# Mutating a minibinder against an Actinomadura N-acetyltransferase domain

The target was an N-acetyltransferase domain-containing protein from Actinomadura.

Target sequence: MRFAFGDDWLSVRDMEPPDIESFVSYWHDGGADLDFLGIDLAKLGGREDTRRRFLGLCHRGEPKDGAIGFTFRLNDAVIGYTNINILGRPKGYLHVHLTDPSVRRRGILSAIFWNSLPVLADHVLSEYPIDGLVLETRTRNVGINRVVQSVGLRPARAGHLDEPDGVAGPGEFNVYELDAATIRALAAQPVGGAS

Starting binder sequence: MSLEELAKKLNEVLKRIEKEVKEDNPKVKLRLKIIDFEELGFDELEVIVFIKTDDEELAFKLSREITKEFEKILKEKVDKEYVIVFKNA

Predicted structure:
Amino acid sequence: MRFAFGDDWLSVRDMEPPDIESFVSYWHDGGADLDFLGIDLAKLGGREDTRRRFLGLCHRGEPKDGAIGFTFRLNDAVIGYTNINILGRPKGYLHVHLTDPSVRRRGILSAIFWNSLPVLADHVLSEYPIDGLVLETRTRNVGINRVVQSVGLRPARAGHLDEPDGVAGPGEFNVYELDAATIRALAAQPVGGAS
Amino acid sequence: MSLEELAKKLNEVLKRIEKEVKEDNPKVKLRLKIIDFEELGFDELEVIVFIKTDDEELAFKLSREITKEFEKILKEKVDKEYVIVFKNA
Repeated sequence: MRFAFGDDWLSVRDMEPPDIESFVSYWHDGGADLDFLGIDLAKLGGREDTRRRFLGLCHRGEPKDGAIGFTFRLNDAVIGYTNINILGRPKGYLHVHLTDPSVRRRGILSAIFWNSLPVLADHVLSEYPIDGLVLETRTRNVGINRVVQSVGLRPARAGHLDEPDGVAGPGEFNVYELDAATIRALAAQPVGGAS
Repeated sequence: MSLEELAKKLNEVLKRIEKEVKEDNPKVKLRLKIIDFEELGFDELEVIVFIKTDDEELAFKLSREITKEFEKILKEKVDKEYVIVFKNA
């Protein structure tokens, strides 16, 4: 699906193999601030480990290793991604990254949260055996927490996590828990009812 | 400028733009929401414009025009960081 944003089109589509080299470069060639993100280097692994993980996200319908990924595009340019890690758990763990630094702080991630992620999440819940989503965001990451809260979400809890999902190391997180009803409500938000 | 005064000015822009396109697009609706995150510790405004239309090309034209007109006001009247965000319906 695509939607208008200023002079541009934003879209969210299934992640495909041609997309992943920009994501591998983000993690391994200085695009990601690994210290700020608090990345556990053992979990991140090497370039080939990371490439293998992204290839595993390119399987809609039967996600390899229990995870699925989606690519964000600004017009035709790949600018970031989201993934949902399932791994046999009752809730999927949602991760979101803008991998192109030139598009940050323009409201693009907020626009993706308002327009696409709830609809996409509702669809994923219909295809996979999960009954909701979890987002774990570092408390110090003001940008992502502002985005999540802008659509009306609030942390279910905050505090220290010893084993956060994905490649993150231990630290202080906000934890957002979205059940199916919340996801459906966000996906159905009426335009005409906003104040 | 207060948020109430800012909202009034931005809504006047939206009503003018809506009126300009409504003859050919009677179902179009434009709505505004301003979120000030100061109470949550974030020093930014988020200005959300809801564009209700089935016409993707109209939504694109409106997002361009609204961005241009809102920037004229926001750059002059707001002295903190802000973003303009669109929700298409």

Every structure and binding effect described here was predicted by computer rather than measured.

## 1. F42N/F86L

The binder's Phe42, in a loop, lay against target Val142, Asn145 and Arg146. Its Phe86, on strand 3, touched target Phe5 and hydrogen-bonded through its backbone to target Asn115.

The modelled interaction became much weaker, with no reliable bound structure, so the starting design remained the baseline. Removing two aromatic rings probably cost contact surface in two separate places, though either mutation could have been the main problem.

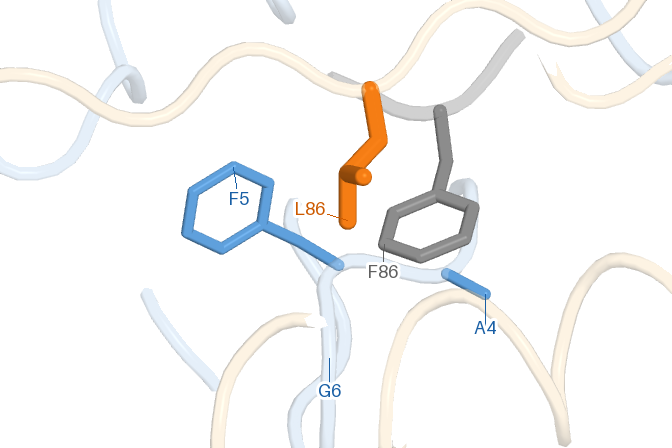
F86L near target Ala4, Phe5 and Gly6, with the old side chain in gray, the new one in orange and target residues in blue. Each close-up shows one of several predicted models, with close polar atoms joined by dashes; the text counts only contacts that most of the models share.

## 2. E46S/V85I/N88T

On binder strand 2, Glu46 hydrogen-bonded to target Ser110, Trp114 and Ser150 and formed a salt bridge with Arg146. On strand 3, Val85 rested on target Gly107, Ser110 and Ala111, while Asn88 touched target Phe3 and Ala4 and made hydrogen bonds to Ala4 and Asn115.

This variant weakened the modelled interaction sharply and was dropped. Its placement was too uncertain to read contacts from. Serine lacks glutamate's reach and charge, and isoleucine might have crowded a close fit, but the three effects could not be separated.

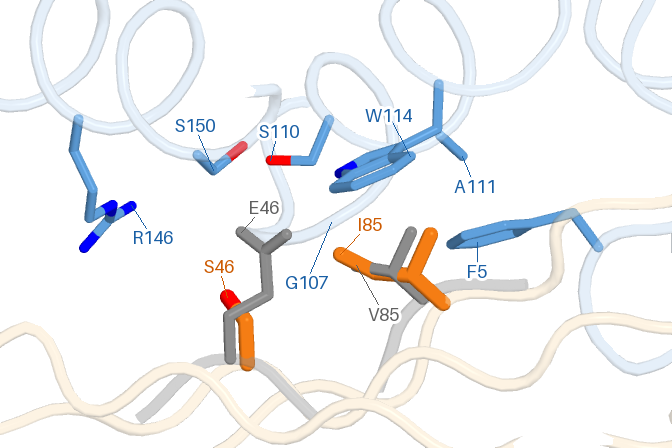
V85I and E46S among target residues including Ser110, Ala111, Trp114 and Arg146.

## 3. E46D/F60N

Here the binder's Glu46, the partner of target Ser110, Trp114, Arg146 and Ser150, was shortened by one carbon. Phe60, on binder helix 2, had covered target Ala4, Asp7, Asp8 and Trp9.

A far weaker modelled interaction resulted, and the baseline stood. No dependable pose emerged. Aspartate kept the charge at 46, whereas asparagine gave up a broad, flat ring at 60, making F60N the more plausible suspect.

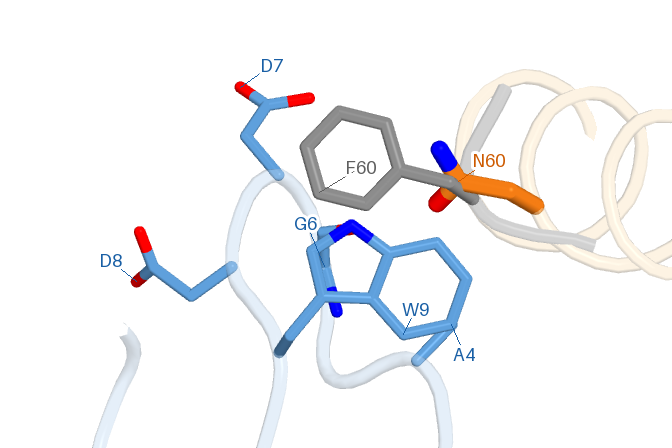
F60N beside target Ala4, Gly6, Asp7, Asp8 and Trp9.

## 4. F42N/F60L/R64Q

This variant replaced the binder's rings at 42, by target Val142 and Arg146, and at 60, by target Trp9. It also changed Arg64 on helix 2, which had a salt bridge to target Asp7 and a backbone-to-backbone hydrogen bond with Gly6.

Again the modelled interaction was much weaker, with no trustworthy complex, and nothing was kept. Leucine is hydrophobic but not flat, and glutamine cannot form a salt bridge. Either might have mattered, as might F42N, which had also been in variant 1.

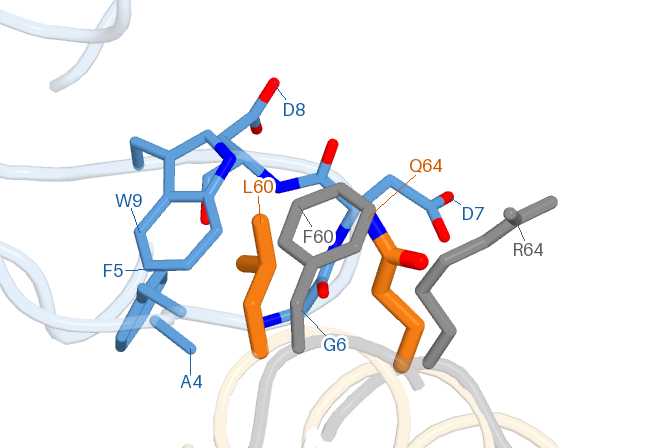
F60L and R64Q laid onto the earlier design's pose, near target Ala4, Gly6, Asp7 and Trp9.

## 5. F60E/R64V/K87H

Binder Phe60 and Arg64 both contacted target Asp7. Lys87, on binder strand 3, lay along target Trp114 and hydrogen-bonded to its backbone.

The three mutations greatly weakened the modelled interaction and were discarded. Without a credible pose, the explanation rested on chemistry: putting an acid near target Asp7 and Asp8 while removing a neighboring positive charge could have caused repulsion. The part played by K87H was unknown.

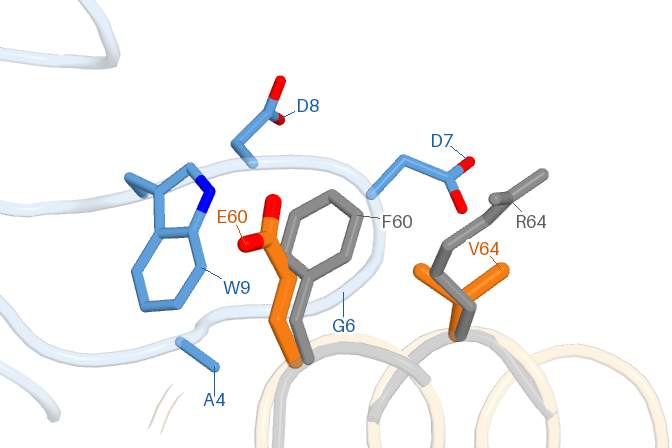
F60E and R64V superimposed on the earlier design's pose, with target Ala4, Gly6, Asp7, Asp8 and Trp9.

## 6. E44K

The binder's loop residue Glu44 formed a salt bridge with target Arg146. Lysine reversed its charge.

That single mutation made the modelled interaction far weaker, leaving the baseline as it was. The binder could no longer be placed with confidence, plausibly because a positive side chain was repelled by the arginine. This did not establish that the salt bridge itself was required.

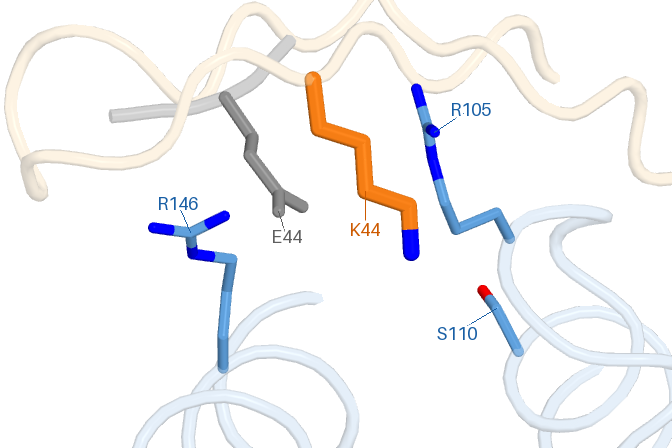
E44K with target Arg105, Ser110 and Arg146.

## 7. E44H/F60H/A89V

Binder Glu44 paired with target Arg146, and Phe60 sat on the target's Ala4 to Trp9 stretch. Ala89, at the end of binder strand 3, only grazed target Val191.

The modelled interaction got stronger, and this variant became the baseline. His44 lay against Arg146 and hydrogen-bonded to it, so an acid was not essential there. His60 kept contact with Ala4, Asp7 and Trp9 and added hydrogen bonds to the backbone of Asp7 and Asp8. Val89 made fuller contact with Val191. A polar ring seemed well suited to the partly polar patch around position 60, but no single mutation could claim the gain.

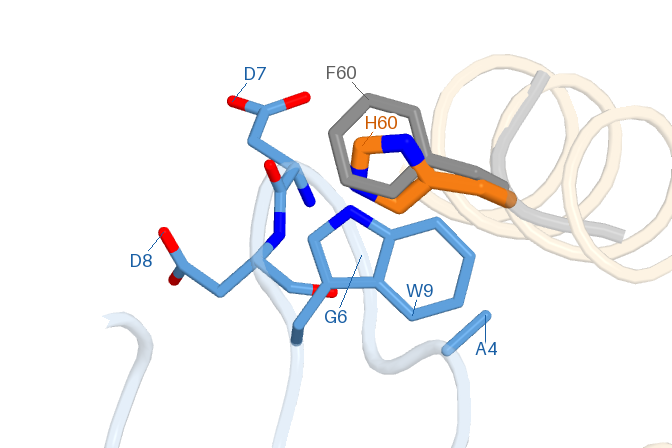
F60H next to target Ala4, Gly6, Asp7, Asp8 and Trp9.

## 8. N88D

The binder's Asn88 nestled against target Phe3 and Ala4. It hydrogen-bonded to the Ala4 backbone and, through its own backbone, to target Asn115.

With aspartate there, the modelled interaction was dramatically weaker, and the mutation was rejected. No convincing bound arrangement was found. The two residues are almost the same size, so the likely cause was a negative charge pressed against nonpolar side chains and backbone, where it would be poorly solvated.

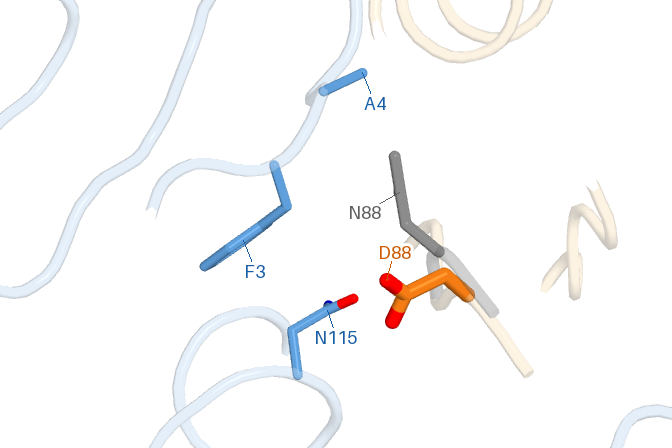
N88D placed on the earlier design's pose, alongside target Phe3, Ala4 and Asn115.

## 9. F42Y

In the current baseline, binder Phe42 touched target Val142 and Arg146. Tyrosine added a hydroxyl to its ring.

A stronger modelled interaction followed, and F42Y was carried forward. Tyr42 touched the same two residues with no new hydrogen bond, so the contacts did not explain the gain. A more polar ring may simply have suited a site beside an arginine.

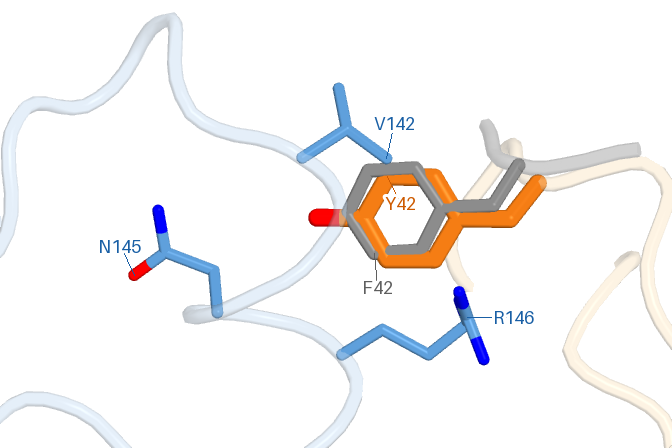
F42Y by target Val142, Asn145 and Arg146.

## 10. L40H/V89I

Leu40, in a binder loop, leaned on target Gln149, while binder Val89 sat against target Val191.

The pair made the modelled interaction weaker and was not kept. His40 hydrogen-bonded to target Arg154 but no longer touched Gln149. Ile89 left Val191 and only brushed target Gln189 and Pro190. One new hydrogen bond apparently did not compensate for the lost packing, though the cost could not be assigned to either site.

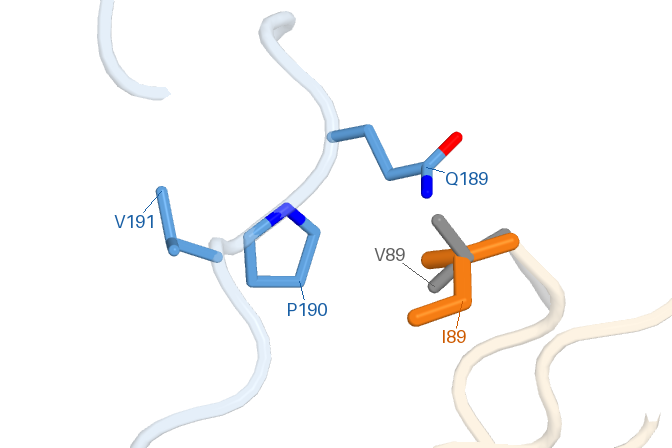
V89I near target Gln189, Pro190 and Val191.

## 11. E46D

By this stage the binder's Glu46 was hydrogen-bonding to target Ser110 and Trp114. The shorter aspartate was now tried alone.

The modelled interaction was essentially unchanged, so the baseline kept Glu46. Asp46 exchanged both hydrogen bonds for a salt bridge with target Arg146, while binder His44 lost its hydrogen bond to that arginine. Binder Leu40 and Glu57 picked up contacts with target Arg154 and Trp9, respectively. Gains and losses seemed to cancel. This also pointed toward F60N as the trouble in variant 3, although the baseline had since changed.

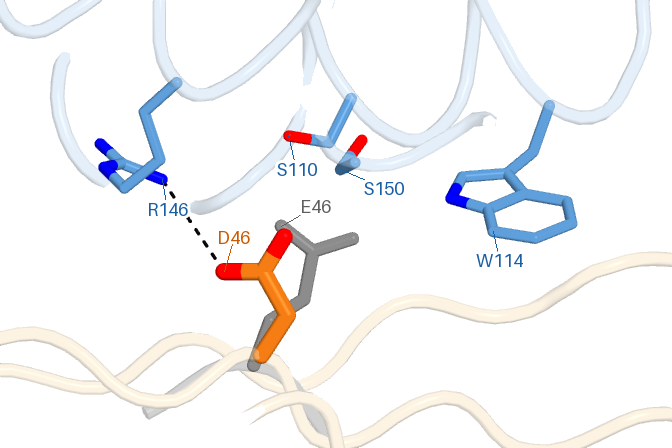
E46D with target Ser110, Trp114, Arg146 and Ser150.

## 12. K33H/I35L/H60G

On binder strand 1, Lys33 had only slight contact with target Trp114 and Ala194, and Ile35 rested on target Ser150. Binder His60 lay on target Ala4, Asp7 and Trp9 and hydrogen-bonded to the backbone of Asp7 and Asp8.

The modelled interaction weakened drastically, no reliable pose remained, and the variant was set aside. Glycine removed the entire side chain at 60 and tends to destabilize helices, so it was the likeliest cause. The strand mutations could also have contributed.

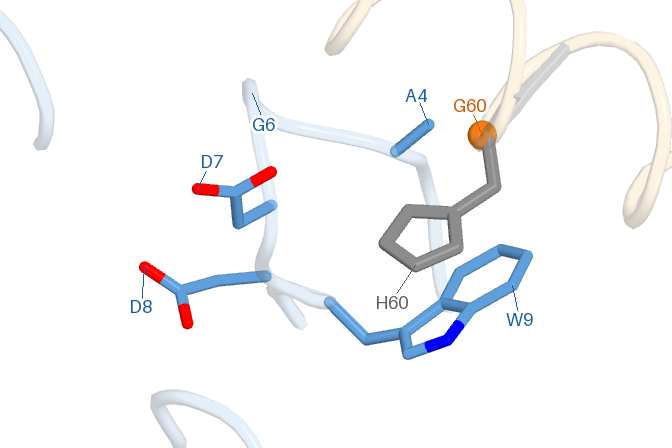
H60G overlaid on the earlier design's pose, with target Ala4, Gly6, Asp7, Asp8 and Trp9.

## 13. H44Y/N88M

Binder His44 touched and hydrogen-bonded to target Arg146. Binder Asn88 contacted target Phe3 and Ala4, with hydrogen bonds to Ala4 and Asn115.

Together these mutations strengthened the modelled interaction, giving a new baseline. Tyr44 lay against Arg146 without the hydrogen bond, and binder Glu81 gained a salt bridge to that arginine. Met88 kept the Phe3 and Ala4 contacts and the backbone bond to Asn115, but gave up the bond to Ala4.

Neither lost hydrogen bond was therefore indispensable. Tyrosine can pack well against arginine, and a neutral, flexible methionine plausibly suited the site that had rejected aspartate, but their separate contributions were unresolved.

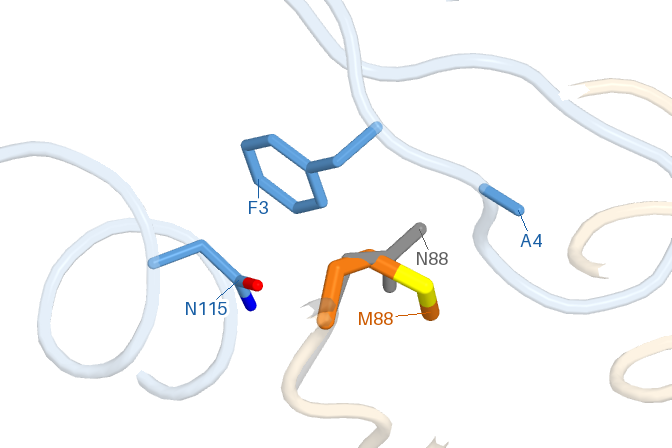
N88M against target Phe3, Ala4 and Asn115.

## 14. I48L

Ile48, on binder strand 2, sat against target Trp114. Leucine offered the same size with different branching.

There was no appreciable change in the modelled interaction, and the baseline retained isoleucine. Leu48 still touched Trp114, although binder Phe50 lost contact with that tryptophan and binder Arg31 with target Val191. Either aliphatic shape appeared adequate against the indole ring.

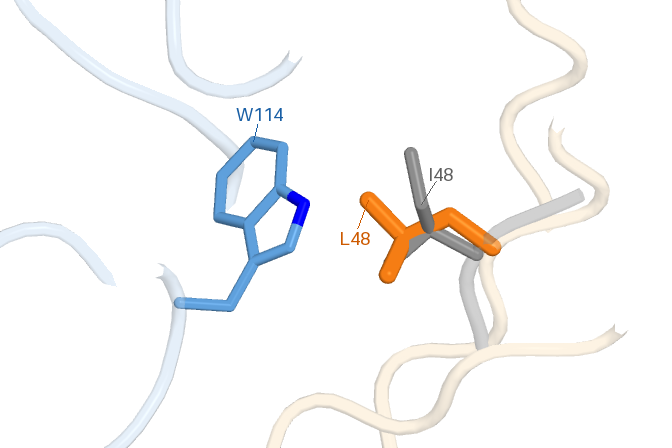
I48L beside target Trp114.

## 15. I48L/S63T

The same swap beside target Trp114 was combined with a mutation on binder helix 2, where Ser63 hydrogen-bonded to the backbone of target Gly6.

This time the modelled interaction grew stronger, and both mutations were kept. Leu48 stayed on Trp114, which binder Phe50 again left. Thr63 preserved the hydrogen bond and also packed against target Ala4, Phe5 and Gly6. Nearby, binder His60 gained a hydrogen bond to target Trp9, and Arg64 regained its backbone bond to Gly6.

Since I48L alone had been neutral on the same baseline, S63T was the likely source of the gain. Its extra methyl group probably filled space while the hydroxyl kept its partner.

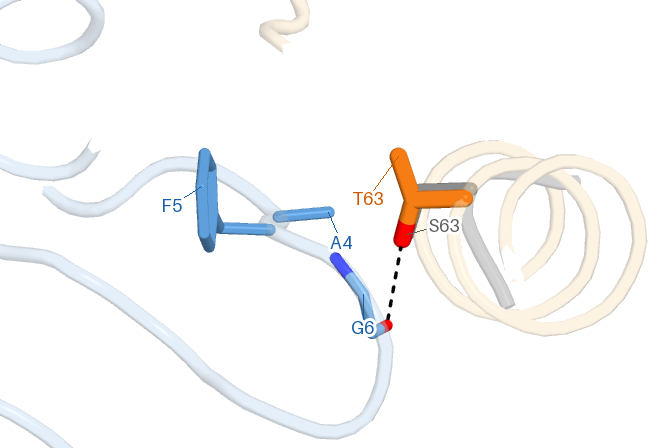
S63T with target Ala4, Phe5 and Gly6.

## The resulting design

Variant 15 was the best overall, carrying F42Y/E44Y/I48L/F60H/S63T/N88M/A89V. Its modelled interaction was much stronger than the starting design's, and its interface was predicted with confidence.

Final binder sequence: MSLEELAKKLNEVLKRIEKEVKEDNPKVKLRLKIIDFEELGYDYLEVLVFIKTDDEELAHKLTREITKEFEKILKEKVDKEYVIVFKMV

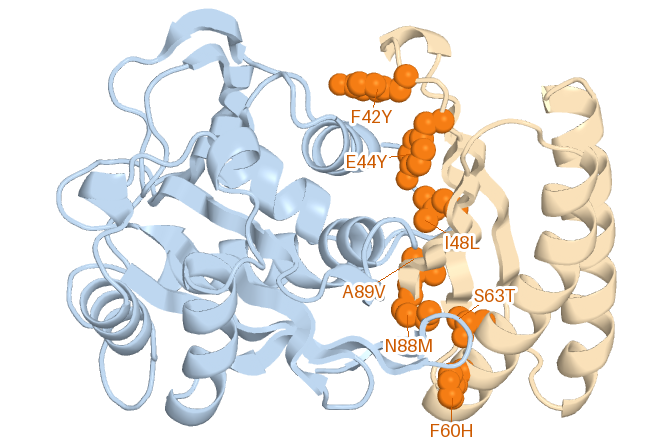
The whole final complex, with the target in pale blue, the binder in pale orange and side chains that differ from the start as orange spheres.

## What the predictions favored

Along the target's Arg2 to Trp9 stretch, the predictions favored a ring at binder position 60, with histidine offering both packing and hydrogen bonds, and threonine at 63. The best design also kept binder Arg64 paired with target Asp7, and Glu56 and Glu57 with target Arg2. Position 88 suited a neutral side chain, methionine or asparagine, against target Ala4.

Around target Arg146, they favored uncharged aromatic residues at binder positions 42 and 44, both ultimately tyrosine. Near target Trp114, either acid served at 46, and either leucine or isoleucine at 48. Binder Val85, Phe86 and Lys87 held strand 3 against the target, while Leu40 and Val89 supplied nonpolar contacts, though none of these was tested alone.

The clearest things to avoid were a positive charge at binder position 44 and a negative charge at 88. Every variant that removed the ring at 42 or 60 also had much weaker predicted binding, although each carried other mutations too.